# Fitting a helical minibinder to the loops of RidA

A site made mostly of loops poses a mixed chemical problem: its exposed backbone needs hydrogen-bond partners, while its nonpolar side chains need shelter from water. The enamine deaminase RidA from Gammaproteobacteria presented such a site to an 81-residue minibinder. All structures and outcomes described here were computed, and none was confirmed by experiment.

Target sequence: MREALISTQLTAPLFRYSQLIKAGPNYVCSGMIALDNETGKLIEGDSGEQARKIFQNLNILIQEFSLSLGDLVSVRIFSRKFDQFPLINQAWEEVFTVDKVPPARAAVGVSALPLNALVEIEFSFYKT

Starting binder sequence: SEADRREMARLRRKLRRIIRQLERAAEEGGTEEEFEELREEAFELVQRYLRLAKRASAAGDSEQVALYREILLRLQQAMPR

At the start, the binder's second and third helices and its tail lay against the target loop running from Ile6 to Ser18, and the second helix also reached target residues Asn37 to Gly40. Each step mutated the running best and was compared with it. Mutations always refer to the binder.

## 1. Gln47Asn/Tyr68Asn/Met79Tyr/Arg81Asp

Gln47, in the second helix, hydrogen-bonded to the backbone of target Asn37 and Glu38, while Tyr68, in the third, only grazed the site. In the tail, Met79 covered target Leu14, Phe15 and Arg16, and Arg81 lay against the like-charged Arg16. In silico, these mutations lowered affinity, and they were dropped.

Asp81 formed a salt bridge with target Arg16 and Tyr79 kept the packing, but the hydrogen bonds from positions 47 and 79 disappeared. Lost packing on target Ile6, Ala12 and Thr39 may also have outweighed the improved charge pairing.

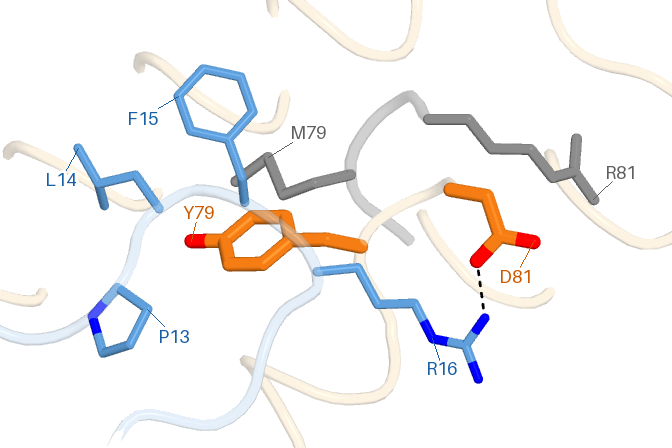
Met79Tyr and Arg81Asp beside target Leu14, Phe15 and Arg16, with old side chains in gray, new ones in orange and target residues in blue. Only one of the repeated predictions is pictured each time, with dashes for its possible hydrogen bonds; the discussion ignores those that don't recur across predictions.

## 2. Glu37Arg/Gln47Met/Ser57Ala

Of these second-helix residues, only Gln47 engaged the target steadily, through the backbone of Asn37 and Glu38. The combination was a predicted gain for binding and became the running best.

Met47 merely brushed those target residues, and Arg37 and Ala57 made no steady contact. The glutamine's hydrogen bonds were evidently dispensable, but the contacts did not explain the gain.

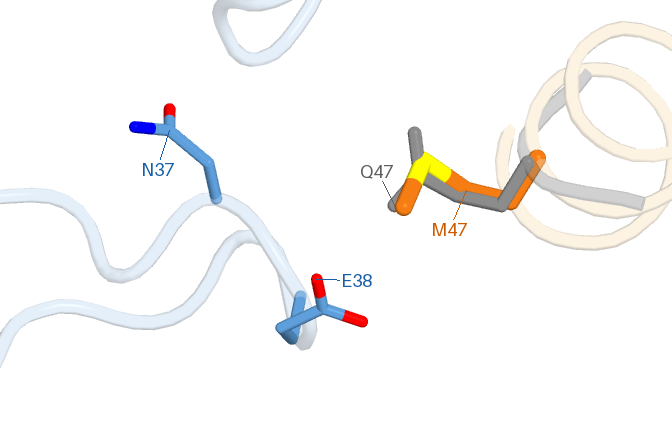
Gln47Met beside target Asn37 and Glu38.

## 3. Ala42Phe/Arg69Val/Gln76Asp

Ala42, in the second helix, barely reached target Leu14. In the third, Arg69 packed on target Ile6 and hydrogen-bonded to its backbone, while Gln76 bonded to the backbone of target Pro13. The variant was predicted to bind far worse and was discarded.

No reliable bound arrangement emerged. Aspartate is shorter than glutamine and cannot donate a hydrogen bond when charged, so it may have left the target backbone unpartnered, although the other mutations could have contributed.

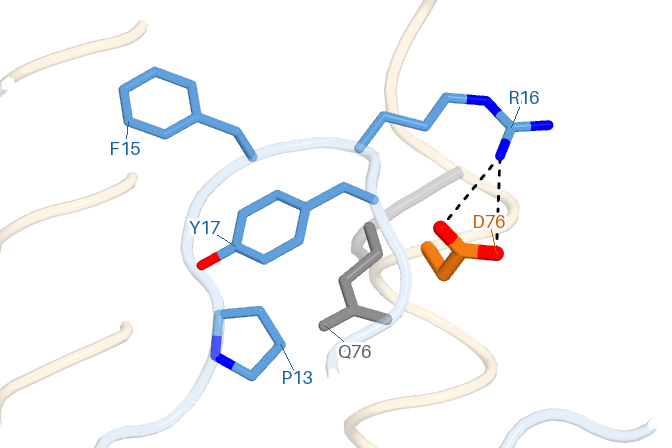
Gln76Asp near target Pro13, Phe15, Arg16 and Tyr17.

## 4. Arg39Phe/Met47Ser/Leu50Phe/Leu73Glu

Binder Arg39 packed on target Leu14 and Phe15 and hydrogen-bonded to the Leu14 backbone. Met47 skirted target Asn37 and Glu38, Leu50 rested on target Thr8, and Leu73 on target Ile6. The modelled interface was far less stable after these mutations, which were rejected.

The binder could not be placed with confidence. Losing the arginine's hydrogen bond and putting a charge beside target Ile6 were both plausible causes.

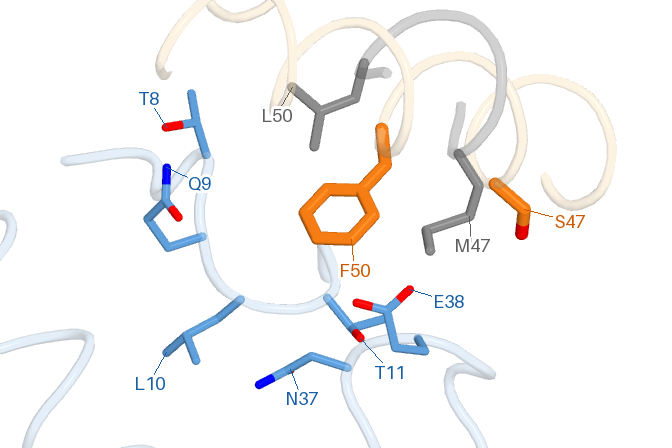
Leu50Phe and Met47Ser near target Thr8, Gln9, Asn37 and Glu38.

## 5. Arg81Met

The binder's terminal Arg81 made only glancing contact with target Phe15 and Arg16 in the running best. Predicted binding held after this mutation, and the arginine was retained.

Met81 packed on target Arg16, but binder Gln77 lost its backbone hydrogen bond to that residue, and Leu72 its packing on target Ile6. These changes may have cancelled.

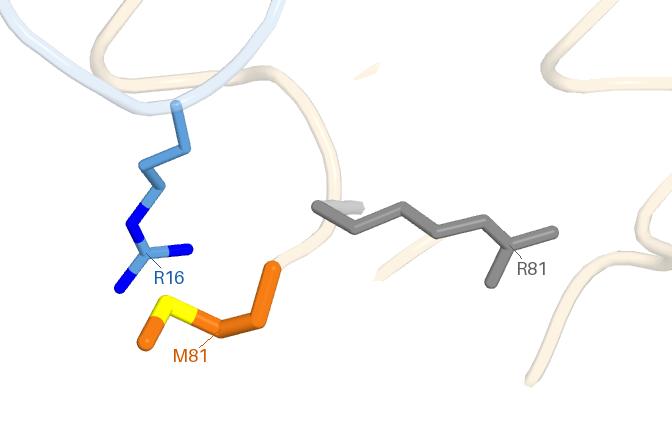
Arg81Met beside target Arg16.

## 6. Leu73Tyr/Gln76Tyr/Met79Asp

Leu73 touched target Ile6, Gln76 bonded to the target backbone at Pro13, and Met79 spanned target Leu14 to Arg16. In silico, the mutations lowered affinity sharply, and the running best stood.

The prediction gave no dependable complex. Aspartate would make a poor cover for target Leu14 and Phe15, and two tyrosines may have crowded the third helix's binding face.

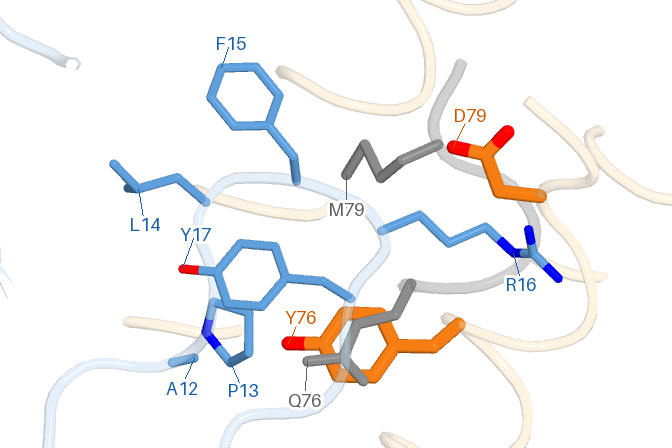
Gln76Tyr and Met79Asp near target Pro13, Leu14, Phe15 and Arg16.

## 7. Ala42Lys/Leu73Glu/Met79Val/Pro80Asn

Ala42 and Pro80 lightly touched target Leu14 and Arg16, respectively, while Leu73 packed on target Ile6 and Met79 on target Leu14 to Arg16. This set was a large predicted loss for binding and was not kept.

The binding geometry was left uncertain. Two new charges near nonpolar target residues, or valine's shorter reach, could have been responsible.

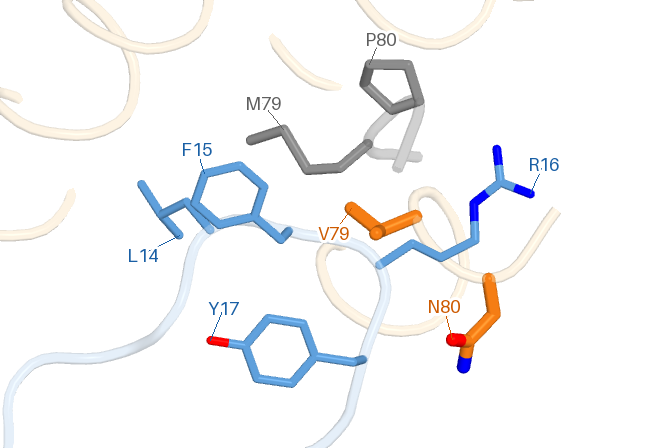
Met79Val and Pro80Asn, laid onto the earlier design's pose, near target Leu14, Phe15 and Arg16.

## 8. Arg39Gly/Phe43Glu/Leu72Phe/Gln76Arg

Binder Arg39 and Gln76 hydrogen-bonded to the target backbone at Leu14 and Pro13. Phe43 packed on target Thr11, Leu14, Thr39 and Gly40, and Leu72 on target Ile6 and Ala12. The variant was expected to bind far worse and was set aside.

No convincing docked structure was obtained. Removing the arginine and exchanging an aromatic ring for a carboxylate probably uncovered target Leu14, though no single mutation could be blamed.

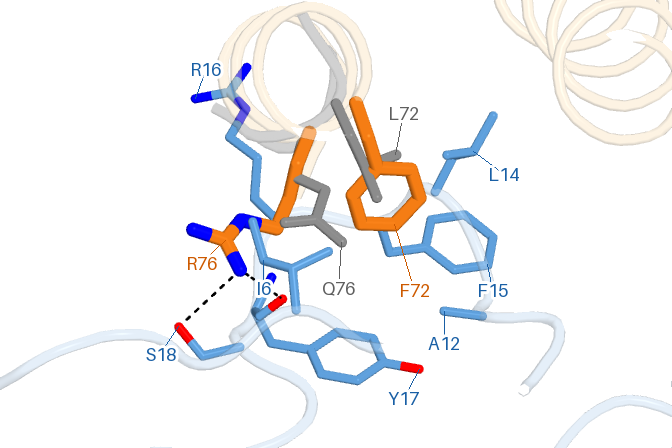
Gln76Arg and Leu72Phe near target Ile6, Ala12, Leu14 and Arg16.

## 9. Leu73Asn

Leu73 packed against target Ile6 from the third helix. The interface was computed to be more stable after this mutation, and the variant became the running best.

Asn73 scarcely touched Ile6, and the other changes lay along the second helix. Met47 settled on target Thr39 and Gly40, and Lys54 packed on target Gln9 while losing its hydrogen bond to target Thr8. Arg39 and Phe43 each lost some packing. A small shift of the binder may therefore have mattered more than the asparagine's own contact.

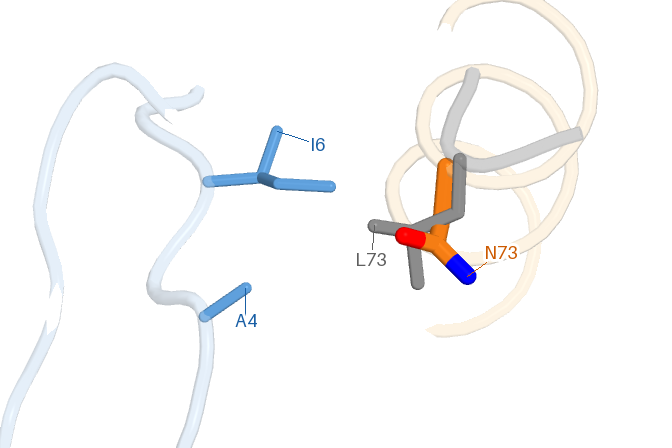
Leu73Asn near target Ala4 and Ile6.

## 10. Lys14Leu

Lys14, in the binder's first helix, had no steady contact with the target. Predicted binding held, and the mutation was not adopted.

The leucine was equally uninvolved, as suited a position away from the interface.

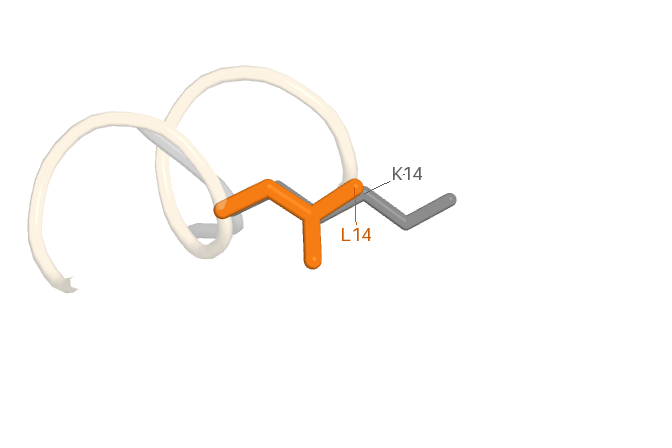
Lys14Leu, with no target residue close enough to be drawn.

## 11. Leu72Ile

Leu72 rested on target Ile6 and Ala12. In silico, its isomer left affinity about the same, so the running best was unchanged.

Ile72 packed on the same pair, suggesting that either aliphatic shape suited this patch. The tail's backbone hydrogen bonds to target Arg16 vanished without evident cost.

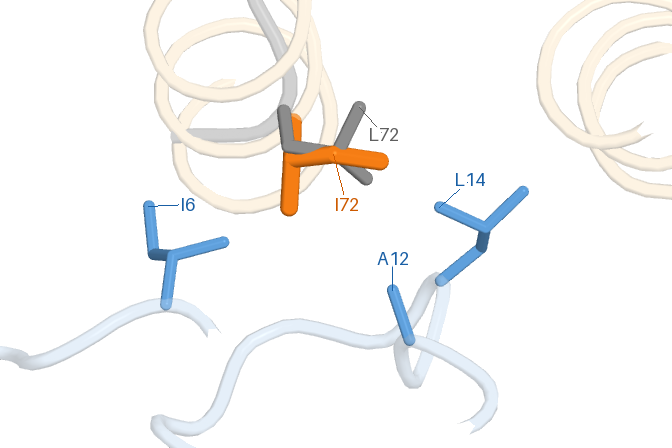
Leu72Ile near target Ile6, Ala12 and Leu14.

## 12. Lys54Arg/Gln76Met/Pro80Ser

Lys54 packed on target Gln9, Gln76 bonded to the backbone of target Pro13, and the Pro80 backbone bonded to target Arg16. The mutations were a large predicted loss for binding and were discarded.

Arg54 nevertheless hydrogen-bonded to target Gln9 and Asn37 and formed a salt bridge with target Glu38. Met76 packed on Pro13 without a hydrogen bond, and positions 79 to 81 lost their bonds to Arg16. Since similar tail losses had been tolerated in step 11, the missing glutamine amide was a reasonable, though unproven, explanation.

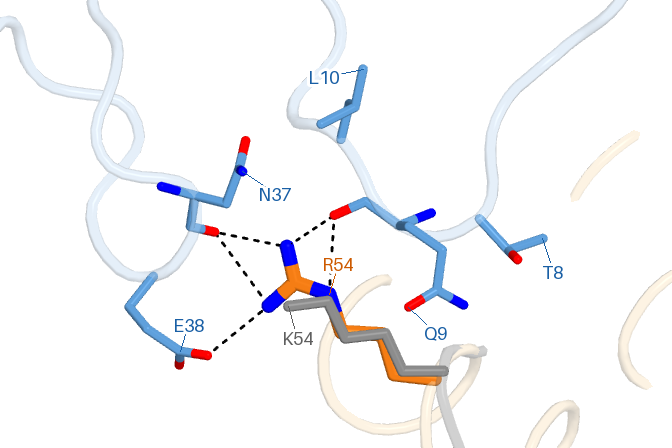
Lys54Arg near target Gln9, Asn37 and Glu38.

## 13. Arg5Lys

Arg5, in the first helix, made no lasting contact with the target. The variant was predicted to bind worse and was dropped.

Lys5 kept the charge and likewise stayed clear of the target, so the contacts offered no explanation.

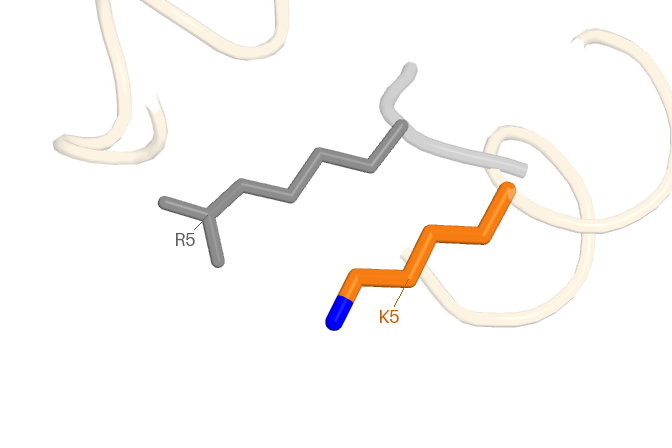
Arg5Lys, with no target residue near enough to be drawn.

## 14. Ala53Leu/Asn73Phe/Gln77Gly/Pro80Glu

Ala53, Asn73 and Gln77 grazed target Thr8, Ile6 and Arg16, respectively, and the Pro80 backbone bonded to Arg16. The modelled interface was much less stable, and the set was rejected.

No trustworthy placement was found. Added bulk at positions 53 and 73 may have obstructed the approach, while glycine may have loosened the end of the third helix.

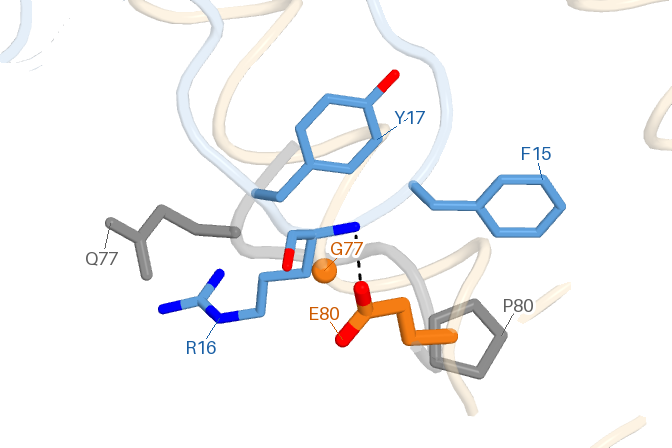
Pro80Glu and Gln77Gly near target Phe15, Arg16 and Tyr17.

## 15. Glu41Gln/Glu44Pro/Leu72Ile/Asn73Leu

Glu41 and Glu44, in the second helix, lacked steady target contacts. Leu72 packed on target Ile6 and Ala12, and Asn73 brushed Ile6. Predicted binding improved, and this variant became the running best.

The mutated positions kept essentially the same contacts, but binder Arg39 and Val46 gained packing on target Leu14. Leu72Ile alone had been neutral, and Asn73Leu reversed an earlier gain. Removing two negative charges or bending the helix with proline may thus have helped, but neither was tested separately.

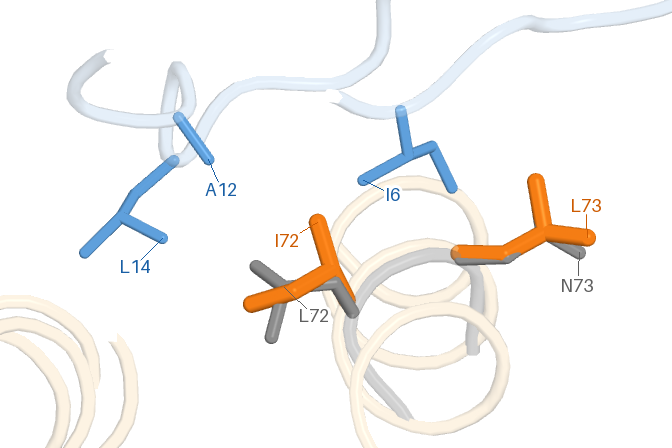
Leu72Ile and Asn73Leu near target Ile6, Ala12 and Leu14.

## 16. Ala42Leu/Arg69Ile/Pro80Tyr

Ala42 and Pro80 barely met target Leu14 and Arg16. Arg69 packed on target Ile6, bonded to its backbone and formed a salt bridge with target Glu64. In silico, the mutations left affinity about unchanged, and they were not carried forward.

Leu42 and Tyr80 remained peripheral. Ile69 kept only the packing on Ile6, which binder Leu73 now joined, so nonpolar contact may have offset the lost polar interactions.

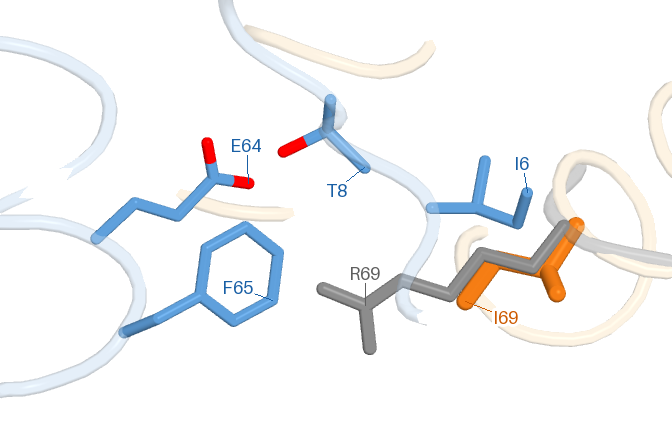
Arg69Ile near target Ile6, Thr8, Glu64 and Phe65.

## What the target wants from a binder

The best design came from step 15. It had a confidently modelled interface and far better predicted binding than the start. It carried Glu37Arg, Glu41Gln, Glu44Pro, Gln47Met, Ser57Ala and Leu72Ile, with position 73 restored to leucine.

Final binder sequence: SEADRREMARLRRKLRRIIRQLERAAEEGGTEEEFERLREQAFPLVMRYLRLAKRAAAAGDSEQVALYREIILRLQQAMPR

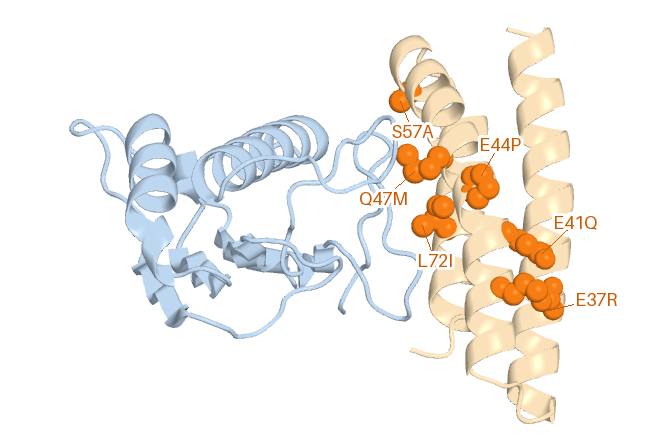
The final complex, with the target in pale blue, the binder in pale orange and side chains differing from the start as orange spheres.

The predictions favored enclosing target Leu14 with binder Phe43, Val46, Met79 and the long side chain of Arg39, while Arg39 and Gln76 hydrogen-bonded to the backbone of target Leu14 and Pro13. Every variant that replaced Arg39, Phe43, Gln76 or Met79 fared worse, although always alongside other mutations.

Around this core, the models favored leucine or isoleucine at binder position 72 against target Ile6 and Ala12, Leu50 against target Thr8 and Gln9, and Met47 over target Thr39 and Gly40. Position 69 accepted arginine or isoleucine, position 73 asparagine or leucine, and position 81 arginine or methionine.

The predictions disfavored combinations that put charges on the nonpolar patches at binder positions 42, 43, 73 or 79, or aromatic rings at position 73. New salt bridges to target Arg16 or Glu38 did not rescue variants that gave up core residues.